# Nanobody replacements against a nucleotidyl transferase domain

The target is a polymerase nucleotidyl transferase domain-containing protein.

Target sequence: MIDLPQEQLETVRRILSGHVHGAEIRVFGSRVQGNAKPWSDLDLVIIGNKKLELGALGDLREAFEESDLPIRIDVLDWHSISSEFRKVIQARFELL

Starting nanobody, numbered sequentially rather than by an antibody scheme: QLQLVESGGGLVQPGGSLRLSCEASGFSVYSPIDGWYRQAPGKQRELVAFIFFSGFTDYADSVKGRFTISRDNAKNTVYLQMNSLRPEDTAIYYCAKFVLVQGSTYHGYEDYWGKGTPVTVSS

Here is the predicted structure of the unmutated complex.
């Protein structure tokens, strides 16, 4: 279960669907660990077939910054993190 | 100069206990996640335990109830308390810090690793 108000989750999904296609999105960090604060970031990782183009990731971050979301959305590309860190994410995550 | 130094390994009999320490120095960048990994001869490195800055912890199934990860931020040190040790816990144990790197063009976690401390569980 992702600890975020449903309206905010719907906004996150809408923005993602406009920028990322055919990829799995995982939430990790405090919003799935049962210890989120109201101001906690939402930590996402995008798992596509290949590394996202640099411009695509930048456009996505800009879309989140320009939204009315009251929290920061921290977006990672699965293909840009180490296999060892992937194990941490795999231990505790929720599908978005 | 970023350094992680493990200590506390050694030879212990089955059922015994060891406490590993991972002292960090030279880190000026916040690390939200620390972990302990181990690698036995001929095997791939496996995640043993991790701790988030928030205090959240989790463990590999094989060590749940026997191992405890903890952190002392004042000493910049992460610990792994290993109880009820078994021969299959024999491995080189590595600590890791995962540091969030954010910039205008890149976001990701960078890994920092110690050199490892050997643990042998044998009668």
């Amino acid at each position: 279960m992702i600890d975020l108000p449903q309206e905010q989750l719907e906004t996150v999904r809408r923005i993602l669907s406009g920028h990322v296609h055919g990829a799995e999105i995982r939430v990790f960090g405090s919003r799935v660990q049962g210890n989120a604060k109201p101001w906690s970031d939402l930590d996402l990782v995008i798992i596509g077939n290949k590394k996202l183009e640099l411009g695509a990731l930048g456009d996505l971050r800009e879309a989140f910054e320009e939204s009315d979301l009251p929290i920061r959305i921290d977006v990672l590309d699965w293909h840009s993190i180490s296999s060892e860190f992937r194990k941490v994410i795999q231990a505790r995550f929720e599908l978005l | 100069q970023l350094q992680l130094v493990e200590s506390g390994g050694g030879l212990v009999q089955p059922g015994g206990s060891l406490r590993l320490s991972c002292e960090a120095s030279g880190f000026s960048v916040y690390s939200p996640i620390d972990g302990w990994y181990r690698q036995a001869p001929g095997k791939q490195r496996e995640l043993v335990a991790f701790i988030f800055f928030s205090g959240f912890t989790d463990y590999a199934d094989s060590v749940k109830g026997r191992f405890t990860i903890s952190r002392d931020n004042a000493k910049n040190t992460v610990y792994l308390q290993m109880n009820s040790l078994r021969p299959e816990d024999t491995a080189i144990y590595y600590c890791a810090k995962f540091v969030l790197v954010q910039g205008s063009t890149y976001h990701g976690y960078e890994d920092y690793w110690g050199k490892g401390t050997p643990v042998t569980v044998s009668s």

All structures and effects here come from comparing computed models, not from measurements.

## Trial 1: F56M and Y106Q

The binder's F56, in CDR2, rests against target Q33 and R92; its Y106, in CDR3, grazes target R61. Do F56M and Y106Q impair predicted binding?

Result: Yes, severely. No reliable pose emerges, so contacts cannot explain the loss. The starting design remains the reference, the best so far.

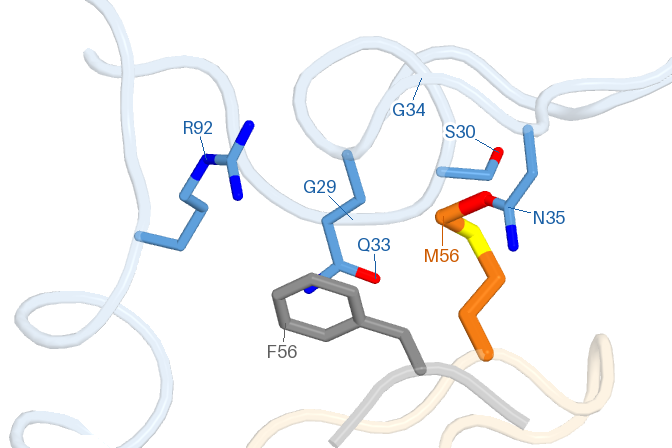
F56M near target Q33 and R92, with the old side chain gray, the new one orange and target residues blue. Throughout, dashed lines are the polar contacts of just the one model drawn; a bond that most other predictions lack is treated as absent in the text.

## Trial 2: I33V and T105R

In CDR1, I33 touches target F85; in CDR3, T105 brushes target L54. Is the I33V/T105R variant predicted to bind more tightly than the reference?

Result: Yes, and it becomes the reference. Both positions keep their contacts, while binder S54 gains hydrogen bonds to target Q33 and N35, so the benefit may be indirect.

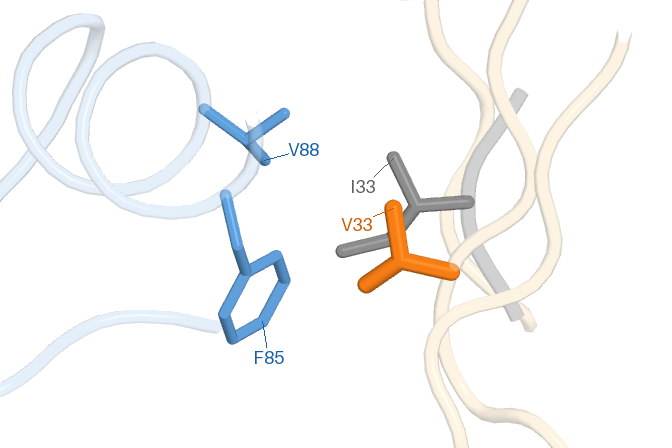
I33V beside target F85 and V88.

## Trial 3: S54D and Q102P

CDR2's S54 hydrogen-bonds to target Q33 and N35; CDR3's Q102 lies against target R72 and D74. How would a binder carrying S54D and Q102P fare?

Result: Likely far worse than the reference. D54 bonds to target S30 and S40 instead, but P102 loses steady contact. Proline may also constrain the loop unfavorably.

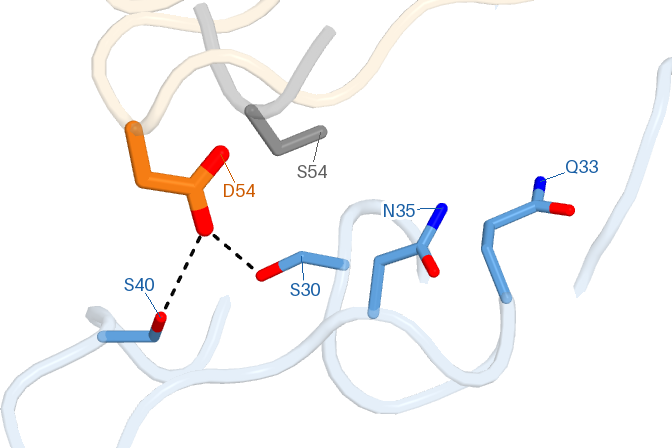
S54D among target S30, Q33, N35 and S40.

## Trial 4: Y30G and F50S

CDR1's Y30 has no lasting contact; CDR2's F50 covers target V88 and A91. Is modelled binding impaired by Y30G and F50S?

Result: Yes, greatly. Neither new residue holds onto the target, and small, polar serine probably leaves that hydrophobic helix surface poorly covered.

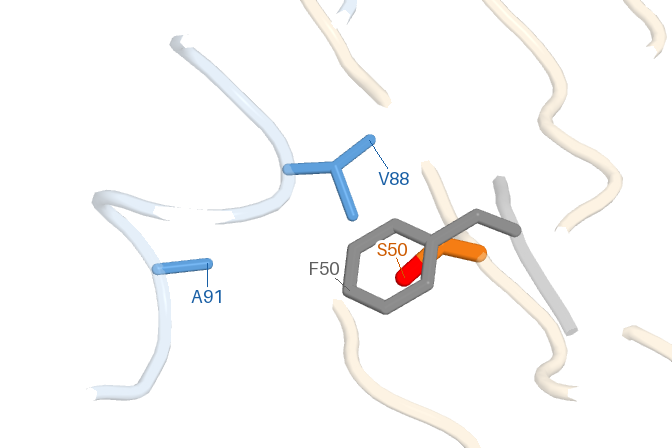
F50S opposite target V88 and A91.

## Trial 5: F56Y and F98L

Binder F56 meets target Q33 and R92; CDR3's F98 meets target F85. Should we expect tighter binding with F56Y and F98L?

Result: No; predicted binding is much weaker. Without a trustworthy pose, the cause stays open.

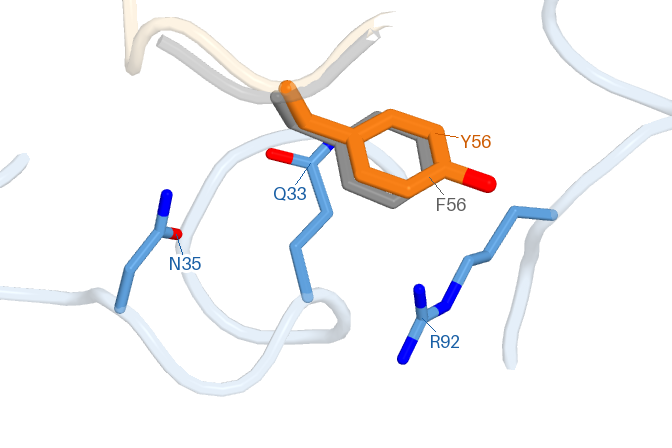
F56Y near target Q33, N35 and R92.

## Trial 6: F52V and Y109V

CDR2's F52 contacts target F28, G29, Q33 and V88. CDR3's Y109 touches target I81 and F85 and hydrogen-bonds to S82. How would F52V with Y109V compare?

Result: Likely far below the reference. V52 retains only target Q33; V109 keeps hydrophobic contacts but loses the hydrogen bond. Valine may lack the reach these sites need.

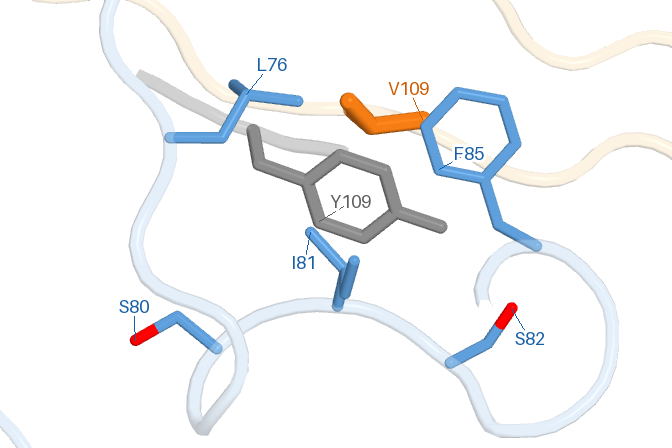
Y109V beside target L76, I81, S82 and F85.

## Trial 7: F52D and Q102N

Binder F52 spans target F28, G29, Q33 and V88, while Q102 reaches target R72 and D74. Do F52D and Q102N hurt predicted binding?

Result: Yes, badly. D52 only hydrogen-bonds to target Q33, and the shorter N102 loses target D74. A polar bond seems a poor substitute for aromatic packing.

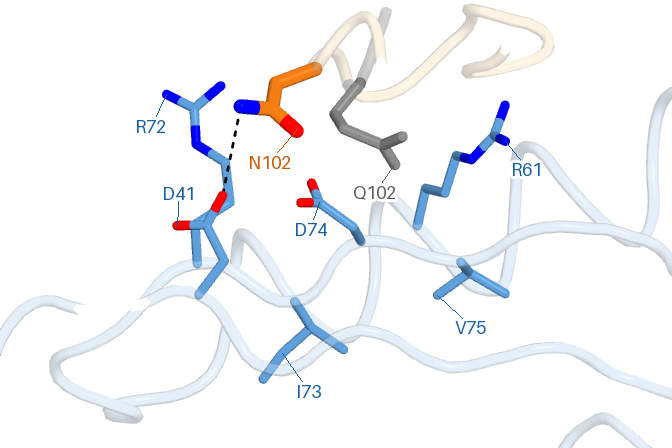
Q102N near target R72 and D74.

## Trial 8: S54E and F56G

Binder S54 bonds to target Q33 and N35, and F56 leans on target Q33 and R92. Is the S54E/F56G variant expected to bind more tightly?

Result: No; modelled binding is weaker. E54 bonds to target S40, but G56 merely skims target N35. Losing the ring may outweigh the new bond.

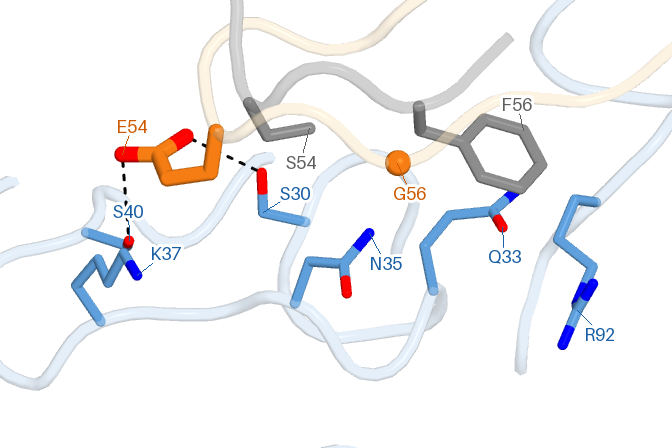
S54E and F56G with target Q33, N35, S40 and R92.

## Trial 9: Y30R and Y106G

Binder Y30 lacks a steady partner, and Y106 bonds through its backbone to target R61. Were the binder to carry Y30R and Y106G, how would it fare?

Result: Likely better, and both carry forward. R30 forms a salt bridge with target D41, a plausible gain despite the target's positive R72 nearby. G106 keeps the backbone bond, which needs no side chain.

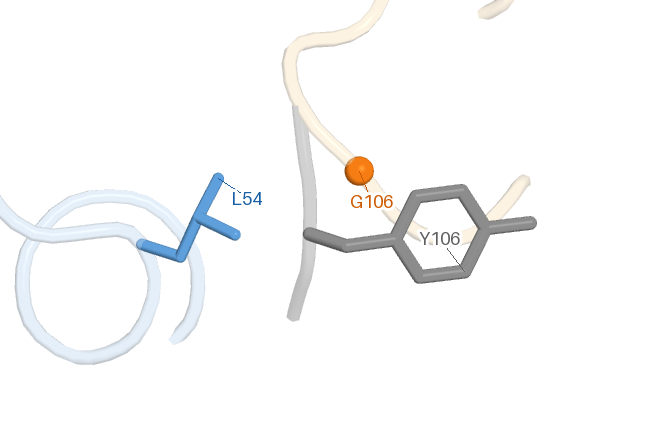
Y106G near target L54.

## Trial 10: P32L and S54D

CDR1's P32 makes no stable contact; S54 bonds to target Q33 and N35. Is predicted binding impaired by P32L and S54D?

Result: Not at all; it's enhanced, giving a new reference. L32 settles against target L76 and F85, while D54 bonds to target S30 and S40 and touches W39. Both may contribute. S54D also appeared in trial 3's loss, so its company evidently matters.

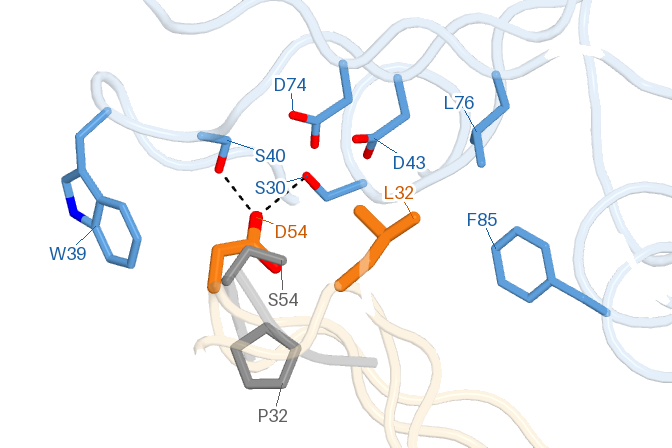
P32L and S54D with target S30, S40, L76 and F85, the old binder overlaid on the new pose.

## Trial 11: V33Y and F53W

Binder V33 touches target F85, and CDR2's F53 now meets target W39. Do V33Y and F53W tighten modelled binding?

Result: No, they weaken it sharply. Y33 adds target V88, but W53 trades target W39 for D41, and binder L47 and F50 lose contacts. The extra bulk may displace neighbors.

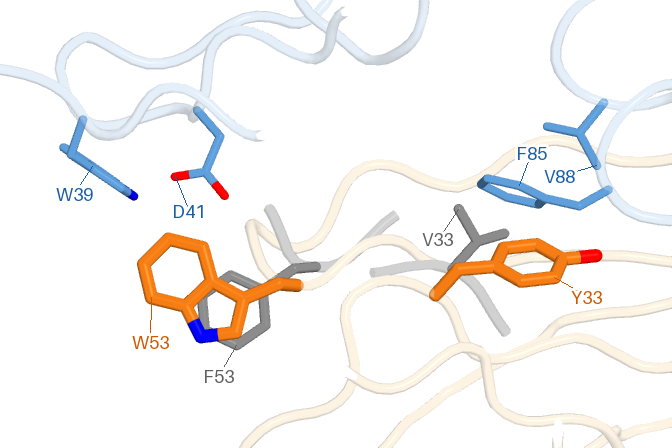
V33Y and F53W with target W39, D41, F85 and V88.

## Trial 12: L100I and D111T

In CDR3, L100 sits against target D74 and L76, its backbone bonding to R72; D111 hydrogen-bonds to target S82. How would L100I with D111T fare?

Result: Likely worse than the reference. The pose changes, I100 meets target F28 and D43, and T111 loses steady contact. The rearrangement obscures each replacement's role.

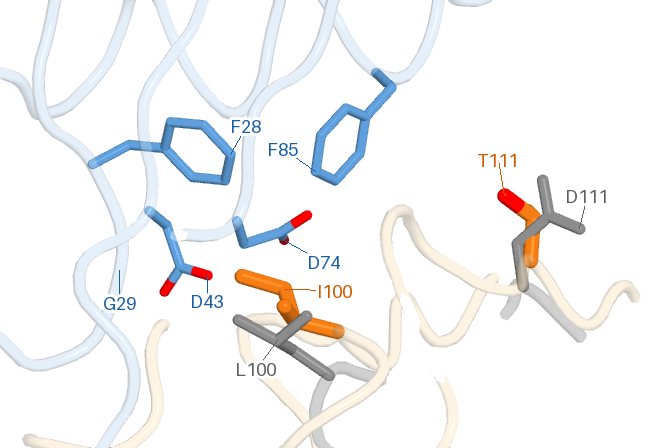
L100I and D111T with target F28, D43 and D74, the old binder overlaid on the new pose.

## Trial 13: D54S and F56G

Binder D54 engages target S30, W39 and S40; F56 now covers target S30 and Q33. Do D54S and F56G impair predicted binding?

Result: Yes. Both smaller residues make only glancing contacts, and F53 loses target W39, suggesting a looser hold on these target loops.

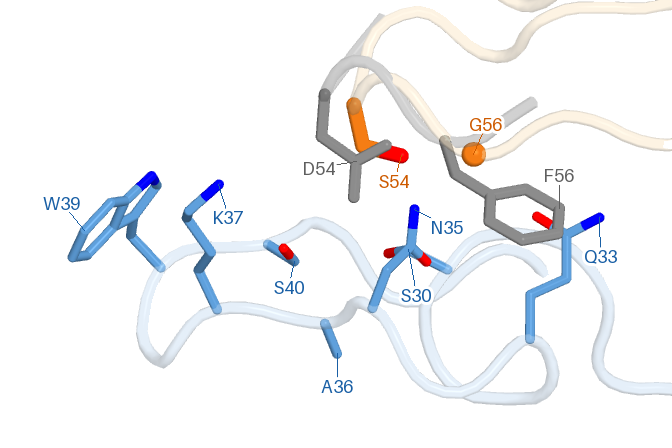
D54S and F56G near target S30, Q33, W39 and S40.

## Trial 14: L100Y and Y109L

Binder L100 and Y109 both touch target L76, and bond to target R72 and S82 respectively. Is the L100Y/Y109L variant predicted to bind more tightly?

Result: No, more weakly. Y100 bonds to target D74 instead of R72. L109 keeps target L76 and F85 but loses I81 and S82, suggesting that hydrophobicity alone is insufficient there.

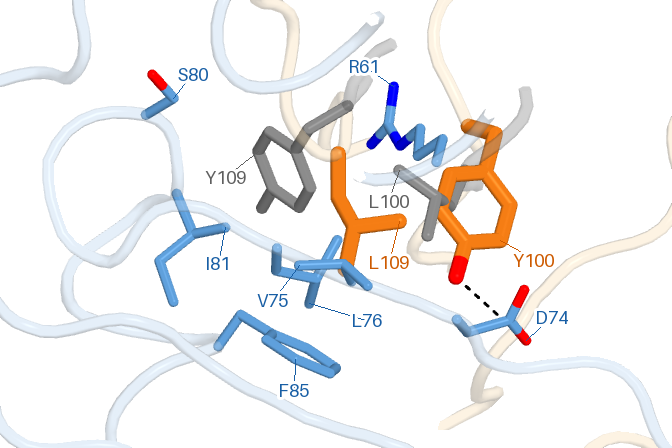
L100Y and Y109L with target D74, L76, I81 and F85.

## Trial 15: V33M and L100W

Binder V33 contacts target F85; L100 contacts target R72, D74 and L76. Where would V33M and L100W leave the binder?

Result: Likely far behind the reference. M33 adds target V88, but W100 only brushes target R61 and D74. Tryptophan may not fit leucine's space.

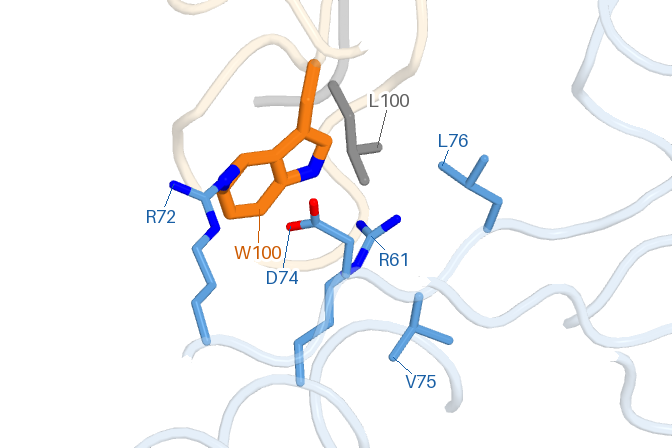
L100W among target R61, R72, D74 and L76.

## Trial 16: F53L and Y109M

Binder F53 meets target W39; Y109 engages target L76, I81, S82 and F85. Does modelled binding suffer with F53L and Y109M?

Result: Yes, it does. L53 disengages, M109 keeps only target L76 and F85, and binder R30 loses its salt bridge. The rings may help position the wider interface.

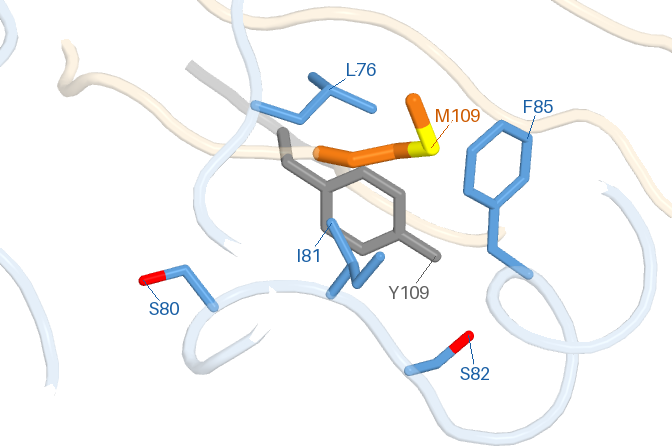
Y109M beside target L76, I81, S82 and F85.

## Trial 17: F50W and L100Y

Binder F50 covers target V88 and A91; L100 rests on target D74 and L76. Is tighter binding expected from F50W and L100Y?

Result: No; predicted binding is far weaker. W50 adds target K87 and Y100 loses target L76. The pose shifts, perhaps to accommodate the larger rings, and framework Y37 loses its bond to target E84.

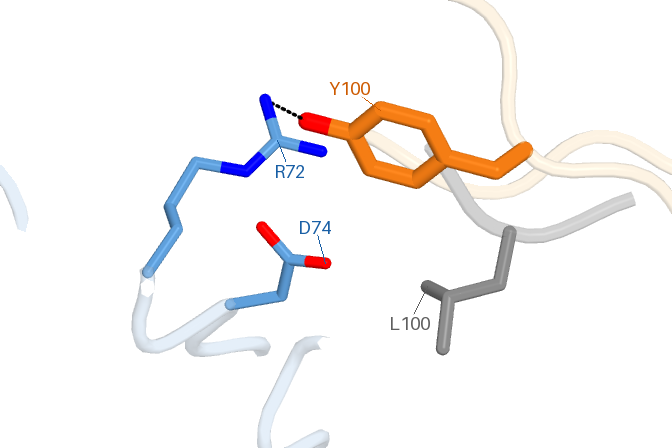
L100Y near target R72 and D74, the old binder overlaid on the new pose.

## Trial 18: F56L and Q102A

Binder F56 touches target S30 and Q33. Q102 now hydrogen-bonds to target R61 and the backbone of I73 and V75. How would F56L with Q102A fare?

Result: Likely worse than the reference. L56 keeps its partners and adds target G29, whereas A102 makes no steady contact. Glutamine's lost bonds are the likelier cause.

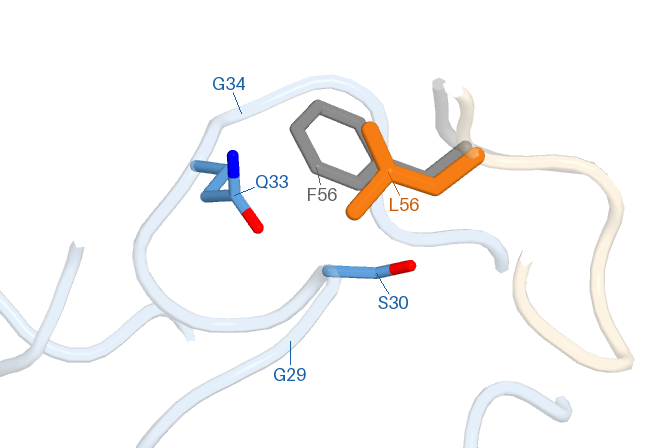
F56L against target G29, S30 and Q33.

## Trial 19: L32Y and L100H

Binder L32 lies against target L76 and F85, and L100 against target D74 and L76. Do L32Y and L100H impair predicted binding?

Result: Yes, heavily. Y32 moves to target F28, and H100 only grazes target D41 and D74. These more polar rings probably suit the surface around target L76 less well than leucine.

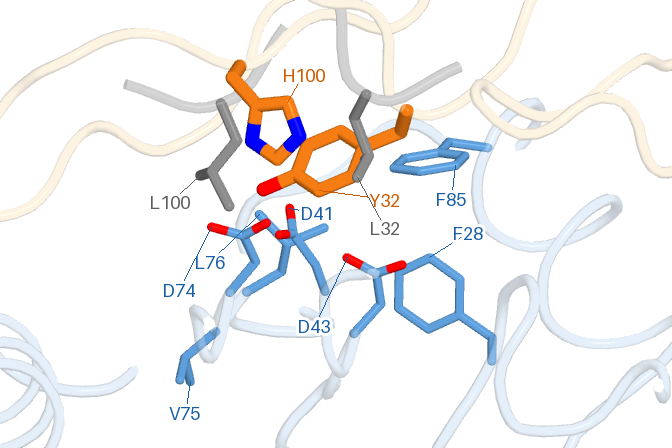
L32Y and L100H with target F28, D41, D74, L76 and F85.

## The design with Y30R, P32L, I33V, S54D, T105R and Y106G

The best design comes from trial 10 and includes the replacements from trials 2 and 9. It is predicted to bind far better than the start, with a confidently modelled interface.

Final sequence: QLQLVESGGGLVQPGGSLRLSCEASGFSVRSLVDGWYRQAPGKQRELVAFIFFDGFTDYADSVKGRFTISRDNAKNTVYLQMNSLRPEDTAIYYCAKFVLVQGSRGHGYEDYWGKGTPVTVSS

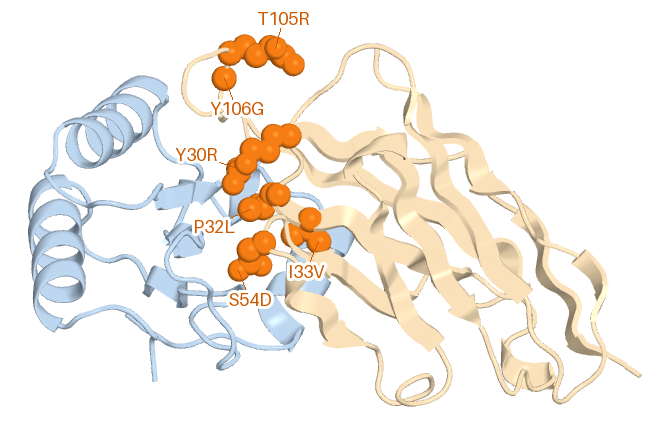
The final complex, with the target pale blue, the binder pale orange and changed side chains as orange spheres.

## What this target wants

Replacements came in pairs, so individual preferences are inferences.

The predictions favor hydrophobic cover over target L76, F85 and V88: aliphatic L32, V33 and L100 on the binder, with aromatic F50, F52, F98 and Y109. Binder F53 and F56 extend that cover to the target loops around W39 and Q33.

They also favor well-placed polar partners: positive R30 for target D41, D54 for target S30 and S40, Q102 for target R61 and the strand backbone, and Y109 and D111 for target S82. The framework contacts with target E84 and K87 were never tested by replacement.

The predictions argue against removing the binder's contacting rings, adding bulk at positions 32, 33, 50, 53 or 100, and giving up Q102's hydrogen bonds. Not every ring matters, though: Y30 and Y106, whose side chains did little at the interface, were both replaced in an improved design.